# Interface substitutions in a minibinder against methylated-DNA–protein-cysteine methyltransferase

The target is methylated-DNA–protein-cysteine methyltransferase from the Bacteroidota/Chlorobiota group, or possibly one domain of it.

Target sequence: MDDIARSFYKSPVGILEIATSNRVIISVSFAEAEPVEVTPDEPVILECKTQLELYFNGQLKEFNLPLKPSGSEFQKKVWEQLLKIPYGTIVSYEYIARKLGDAGSIRAVGMAYNKNRIPIIIPCHRVVGKNGEMIGYGGGIWRKKWLLQHERKFSAVKQMELFNID

Starting binder sequence: MDELLKELNLSPEKRSALRVVLYQADVSQQGKLDKKALKVIKKALKKISSKSKKQRRKGFKELAKEFGIEETVEGYMKAFD

Predicted starting complex, target first:
Amino acid sequence: MDDIARSFYKSPVGILEIATSNRVIISVSFAEAEPVEVTPDEPVILECKTQLELYFNGQLKEFNLPLKPSGSEFQKKVWEQLLKIPYGTIVSYEYIARKLGDAGSIRAVGMAYNKNRIPIIIPCHRVVGKNGEMIGYGGGIWRKKWLLQHERKFSAVKQMELFNID
Amino acid sequence: MDELLKELNLSPEKRSALRVVLYQADVSQQGKLDKKALKVIKKALKKISSKSKKQRRKGFKELAKEFGIEETVEGYMKAFD
Repeated sequence: MDDIARSFYKSPVGILEIATSNRVIISVSFAEAEPVEVTPDEPVILECKTQLELYFNGQLKEFNLPLKPSGSEFQKKVWEQLLKIPYGTIVSYEYIARKLGDAGSIRAVGMAYNKNRIPIIIPCHRVVGKNGEMIGYGGGIWRKKWLLQHERKFSAVKQMELFNID
Repeated sequence: MDELLKELNLSPEKRSALRVVLYQADVSQQGKLDKKALKVIKKALKKISSKSKKQRRKGFKELAKEFGIEETVEGYMKAFD
């Protein structure tokens, strides 16, 4: 039987619902209200909240947490490529598709991108269109813009303004 | 790439900085680093591992020129100062 725990974190981009199974993070979700069902915080959830606090304070550049998002093998390969994108770095969907070789296509990458179970920690917000277009984000484009601006502010390289985010 | 960084036994700060530089080099090559690019990277990493600040900066400048990533290199090489 899976040992499911649920909690939440109040962030600058709204309430984040955190779920674990067998002490491994399986999802982070954007919520409009505090969840009704929460469990006592277990060590992995406490650590996740600590790292989220450090991330939003600009003090953490790389998450180090156990993750097990459910999905197809192709989705997992896409999410693995997303995890490699450094803090404050933006890449295109085309670049991600090329890293996946012949198995990847821009459309397929975009579909897997939209199914990211663990946004922020799996940094799908760091992927944009070829010309910097904010094509989509599961939690709304305003959250994607906020996250990118946040990372630019605390990055060692002050990039020019983010691409026209309209 | 992670293999190359692992061999250098860098502090976390230096490893993180160099990881960004090498990632951007890969982006400049559209995710396909050929044998020539890898040779340039390996030669530059040898210099970046040097005790000599002059040699370290030379290695970073070689990456900047080869991959057109001067702004990234300038921002992140200071971790090696």

All structures and outcomes below are computed predictions, plausible but not confirmed by measurement.

## The edges of the interface

The first design combines G31→D, in the loop after binder helix 2, with T72→F in helix 5, and ranks far lower than the starting binder, which remains the reference. Originally, G31 only grazes target Y95 and K99, and T72 only grazes target V157. The variant cannot be placed on the target with confidence. Both substitutions add bulk, and the first also restricts a flexible backbone, so either could be responsible.

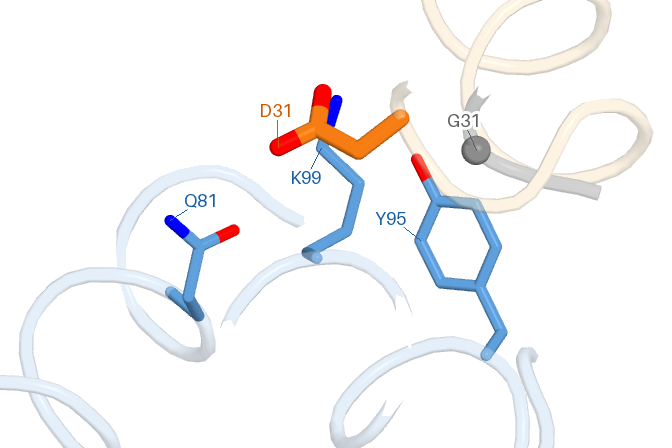
G31→D is laid onto the earlier pose near target Y95 and K99, with the old side chain in gray, the new one in orange and target residues in blue. In every panel, a dashed line is a polar contact in that particular model; some don't hold up in repeat predictions, and the text doesn't count them.

D26→E, in binder helix 2, is predicted to be beneficial. D26 forms a hydrogen bond to target Y95 and a salt bridge with target K99, whereas E26 keeps only the salt bridge. The gains appear elsewhere: binder R15 pairs with target E62, binder R19 rests against target P86, and the backbone of binder G31 hydrogen-bonds to K99. The extra methylene may let the helix settle more favorably while the acid still reaches the lysine. This design becomes the reference.

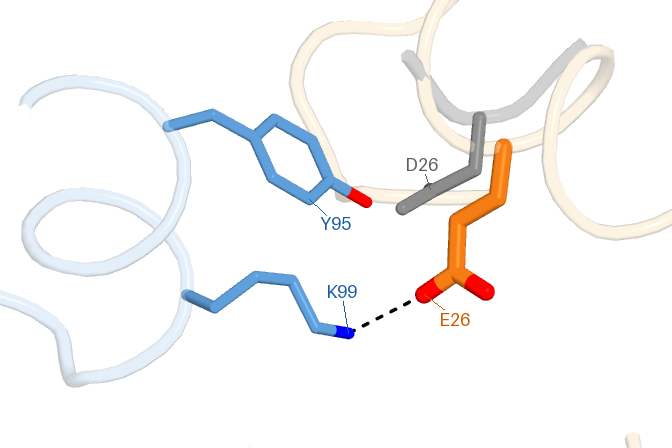
D26→E is shown with target Y95 and K99.

Pairing R15→P with E26→N, both in helix 2, sharply decreases predicted affinity. The substitutions remove the charges that pair with target E62 and K99, and no reliable binding mode emerges. Proline may also distort the helix, although this design cannot separate the two effects.

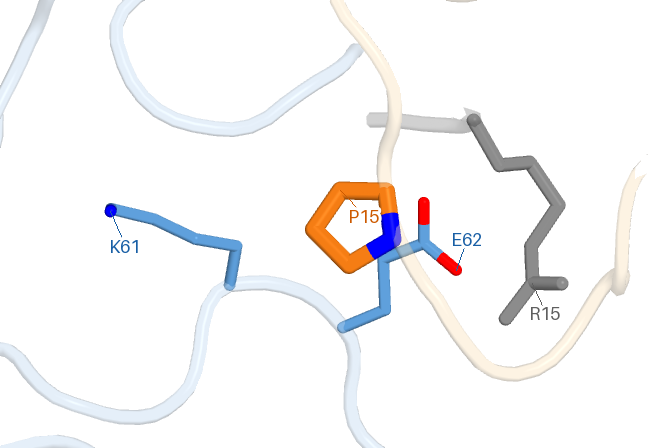
R15→P is overlaid on the earlier pose beside target K61 and E62.

## The center of helix 2

With Y23→W alone, the binder scores far below the reference. Y23 lies in the middle of the interface, against target K84, I85, P86, T89, V91 and Y95. With tryptophan there, the complex has no dependable predicted arrangement, which suggests that the fused rings are too large or poorly shaped for this surface.

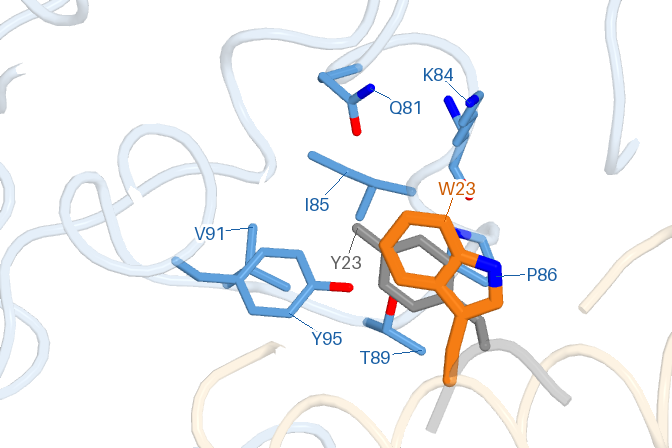
Y23→W appears among target K84, I85, P86, T89, V91 and Y95.

A design carrying K14→Q and Y23→F outperforms the reference in silico. Position 14, also in helix 2, makes no lasting target contact with either side chain. F23 retains the contacts with target K84, I85, P86 and V91 and gives up those with T89 and Y95. Nearby, binder V20 now reaches T89, and binder R19 leans on target E62 instead of P86.

A ring without a hydroxyl plausibly suits the nonpolar side chains of this patch, but neither substitution is tested alone, so the gain belongs to the pair. The new reference carries Q14, F23 and E26.

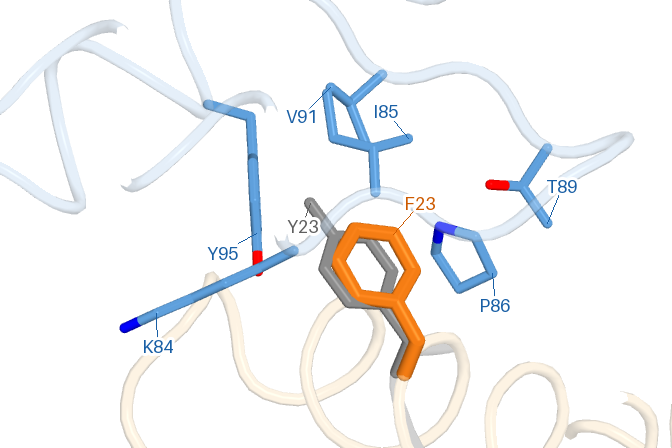
Y23→F is shown against target K84, I85, P86, T89, V91 and Y95.

The single substitution R19→K ranks lower. In the reference, R19 lies against target E62, forms a salt bridge with it and donates a hydrogen bond to the backbone of target L83. Lysine preserves both interactions with E62 but loses the backbone bond. Positive charge thus appears to be only part of the requirement: the branched guanidinium of arginine can engage an acid and a carbonyl together more readily than a lone amine can.

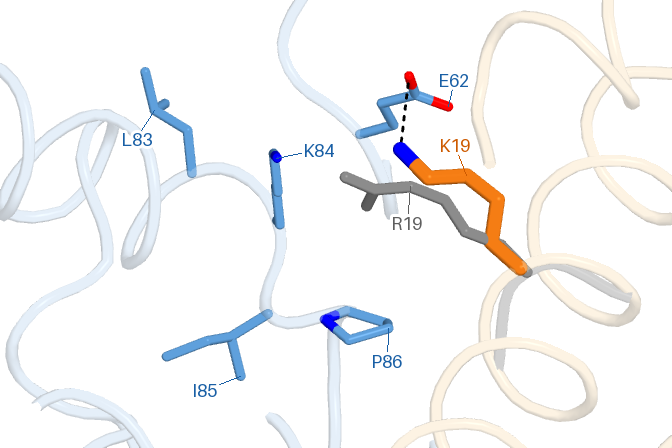
R19→K is drawn with target E62, L83 and K84.

Together, F23→V and the loop substitution Q30→G are predicted to be strongly deleterious. Of the target patch that F23 covers, V23 reaches only P86. Q30 makes only glancing contact with target Y95 and R98, while G30 gains a backbone hydrogen bond to R98, and binder E26 engages target Y95 and K99 more closely.

At the other end of the helix, binder R15 loses its salt bridge with target E62, and binder R19 loses both its packing against E62 and its bond to target L83. The helix may tilt without the ring beneath it, though the glycine could also contribute.

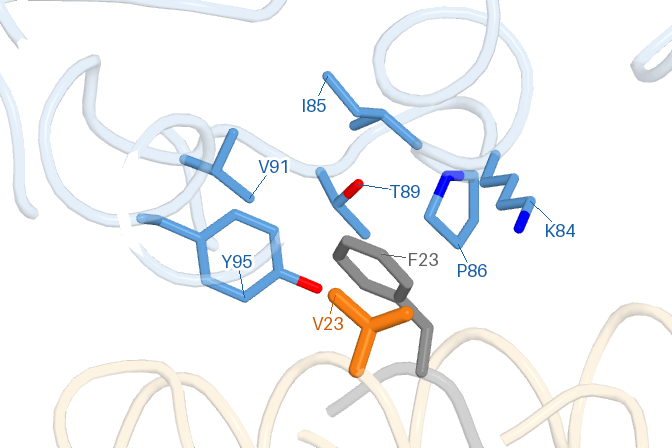
F23→V is shown facing target K84, I85, P86 and V91.

The combination of R19→E and F23→W underperforms by a wide margin in silico and yields no trustworthy model of the complex. Glutamate would put a negative charge beside target E62, where repulsion is expected. Tryptophan is already disruptive on its own in an earlier design, however, so the cost of the charge reversal is unknown.

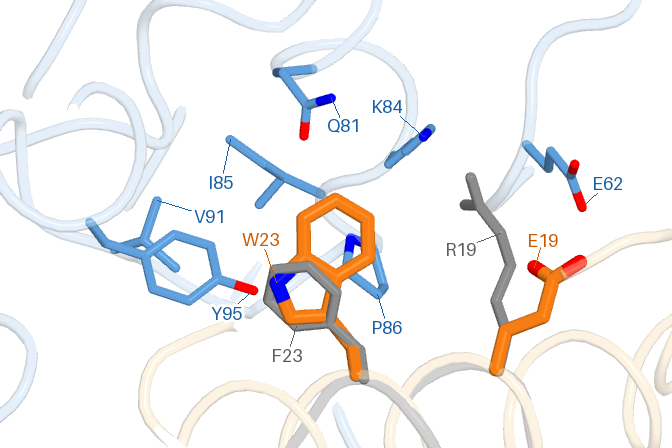
R19→E and F23→W are superimposed on the earlier pose near target E62, K84, P86 and V91.

## The loop and the start of helix 2

Predicted affinity decreases with Q30→W. Where glutamine merely skims target Y95 and R98, tryptophan lies against R98 and adds a backbone hydrogen bond to it. These contacts do not explain the decline, and they show that a richer set of interactions need not mean a better design.

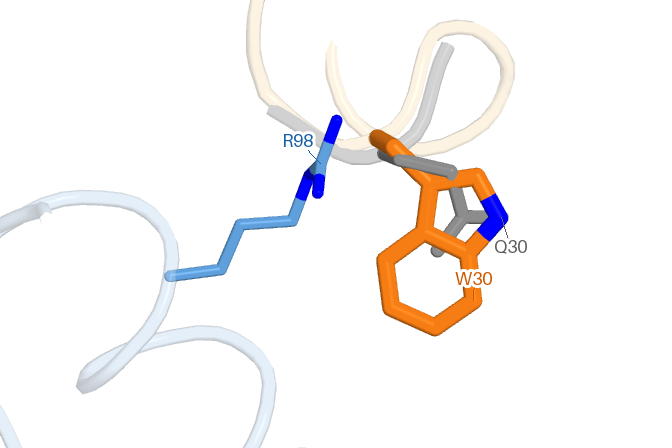
Q30→W is shown next to target R98.

R15→M scores far below the reference. Methionine is long and flexible but uncharged, and the salt bridge with target E62 gives way to no persistent contact at all. Binder R19, one helical turn away, also loses its hydrogen bond to target L83. This isolated substitution suggests that R15 both binds E62 and helps hold its neighbor in position.

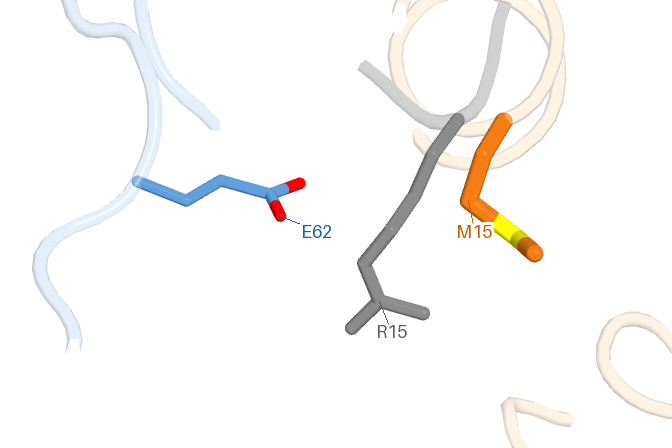
R15→M is drawn beside target E62.

Two adjacent loop substitutions, G31→Y and K32→D, jointly rank far lower. Y31 trades the glycine's backbone hydrogen bond to target K99 for contact with target Y95, and D32 loses the faint contact that K32 has with target R98.

Binder R15 and R19 gain interactions, the former with target E62 and the latter with target K84 and P86. Meanwhile, binder V20, F23 and V27 separate from target P86, I85 and Y95, respectively. The altered loop probably displaces the nonpolar face of the helix, with the share of each substitution unresolved.

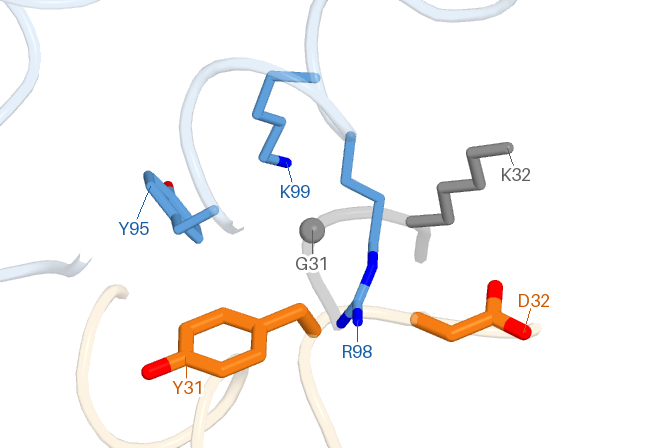
G31→Y and K32→D appear with target Y95, R98 and K99.

## The target-facing side of helix 2

On its own, F23→H causes a large decrease in predicted affinity. Histidine touches target P86 and T89 but no longer meets K84, I85 or V91. Its smaller, more polar ring seems a poor match for this largely nonpolar patch, so aromatic character alone is apparently insufficient.

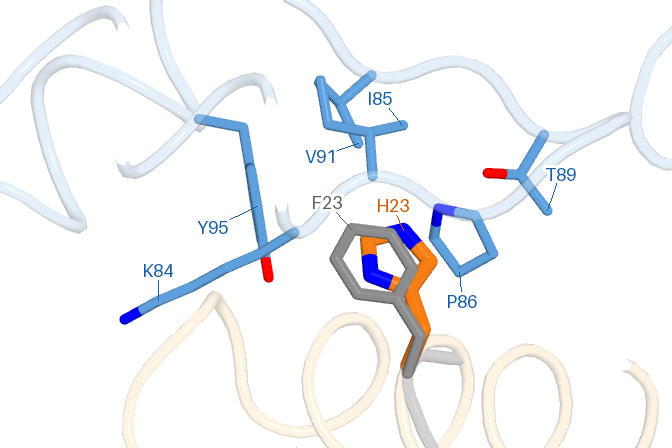
F23→H is shown with target K84, I85, P86, T89 and V91.

A design with both R19→K and F23→H falls far below the reference in the ranking. K19 again keeps target E62 and loses the backbone of L83. H23 contacts only target P86 and Y95, and binder V20 comes away from P86. Each substitution is unfavorable alone, and there is no sign that one rescues the other.

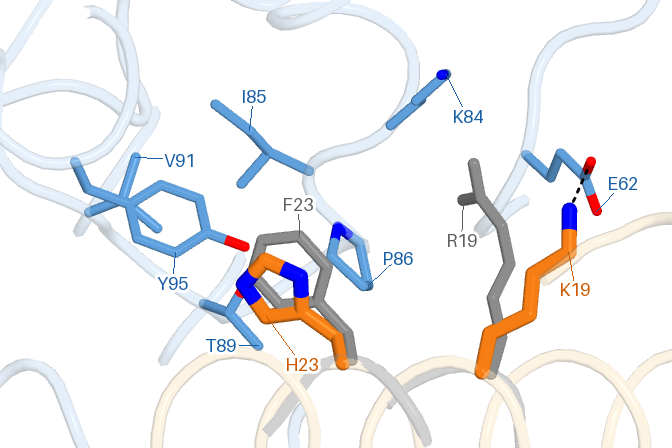
R19→K and F23→H are drawn near target E62, P86 and Y95.

V27→R, accompanied by Q30→N, is predicted to be deleterious. V27 rests on target Y95, whereas the longer arginine contacts target V91 and hydrogen-bonds to the backbone of I90. N30 has no stable partner. Target T89 switches from binder V20 to F23, and binder R15 lies closer against target E62. The new interactions may not repay the loss of valine against Y95, although the loop change could share the cost.

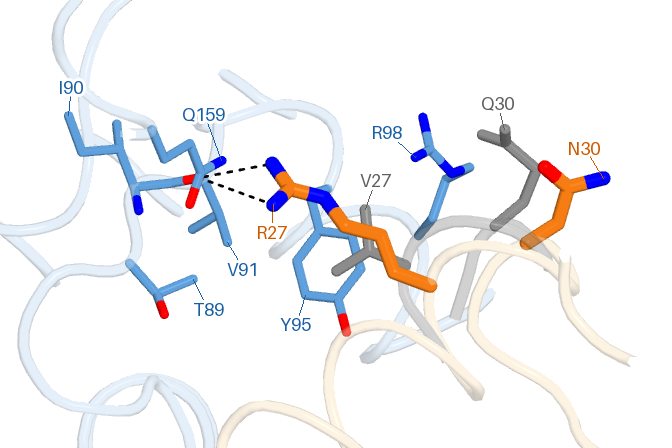
V27→R and Q30→N are shown with target I90, V91, Y95 and R98.

When R15→N is combined with Q30→W, the design greatly underperforms in silico. Asparagine still hydrogen-bonds to target E62, but the salt bridge is gone, and binder R19 again loses target L83. W30 lies against target R98 and is already unfavorable alone. The larger decline here, together with the methionine result, suggests that a neutral side chain cannot stand in for R15.

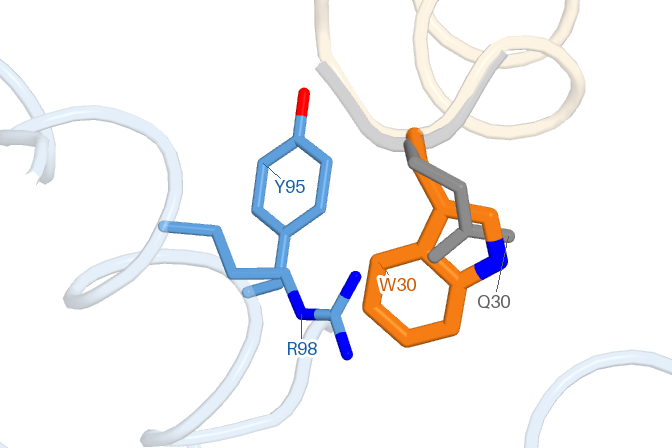
Q30→W appears alongside target Y95 and R98.

## Helix 5

Y76→E is predicted to be roughly neutral, and the reference is retained. Y76 lies against target A156 and V157, while glutamate keeps only V157. That so different a side chain has so little effect suggests that this position contributes little to predicted affinity.

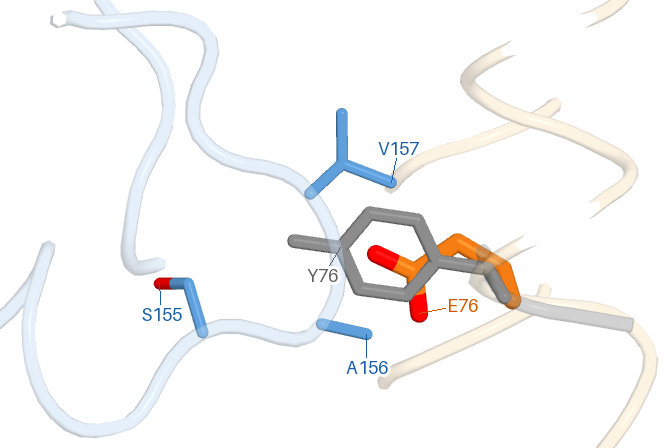
Y76→E is shown with target S155, A156 and V157.

## The interface as a whole

The best design carries K14→Q, Y23→F and D26→E. It ranks far higher than the starting binder, and its interface is predicted with confidence.

Final binder sequence: MDELLKELNLSPEQRSALRVVLFQAEVSQQGKLDKKALKVIKKALKKISSKSKKQRRKGFKELAKEFGIEETVEGYMKAFD

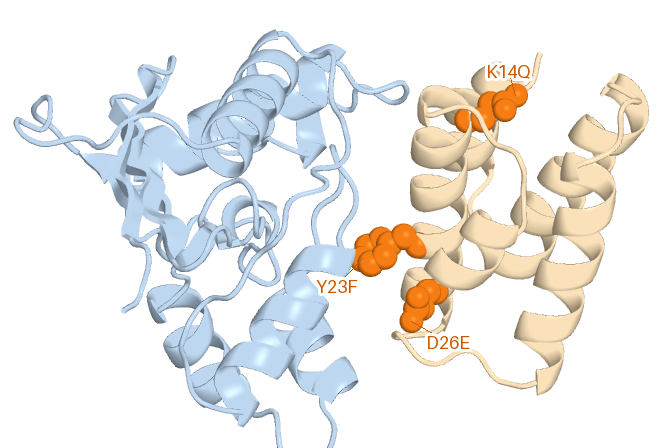
The final complex is shown with the target in pale blue, the binder in pale orange and the side chains that differ from the start as orange spheres.

The predictions favor a binder helix with a nonpolar center and complementary charges at either end. In the center, phenylalanine at position 23 covers target K84, I85, P86 and V91, flanked by binder V20 against P86 and T89 and binder V27 against Y95. At one end, arginines at 15 and 19 pair with target E62, and R19 also reaches the backbone of target L83. At the other, glutamate at 26 is preferred to aspartate opposite target K99, which also bonds to the backbone of binder G31. Helix 5 adds contacts with target A156 and V157, where binder position 76 appears tolerant.

The predictions disfavor replacing either arginine, even with lysine at 19, and placing tryptophan or histidine at 23 or tryptophan at 30. Evidence from paired substitutions also argues, less directly, against valine at 23, arginine at 27 and larger residues at 31. Across these designs, extra contacts near the loop do not make up for weakening the central packing or the arginine interactions around target E62.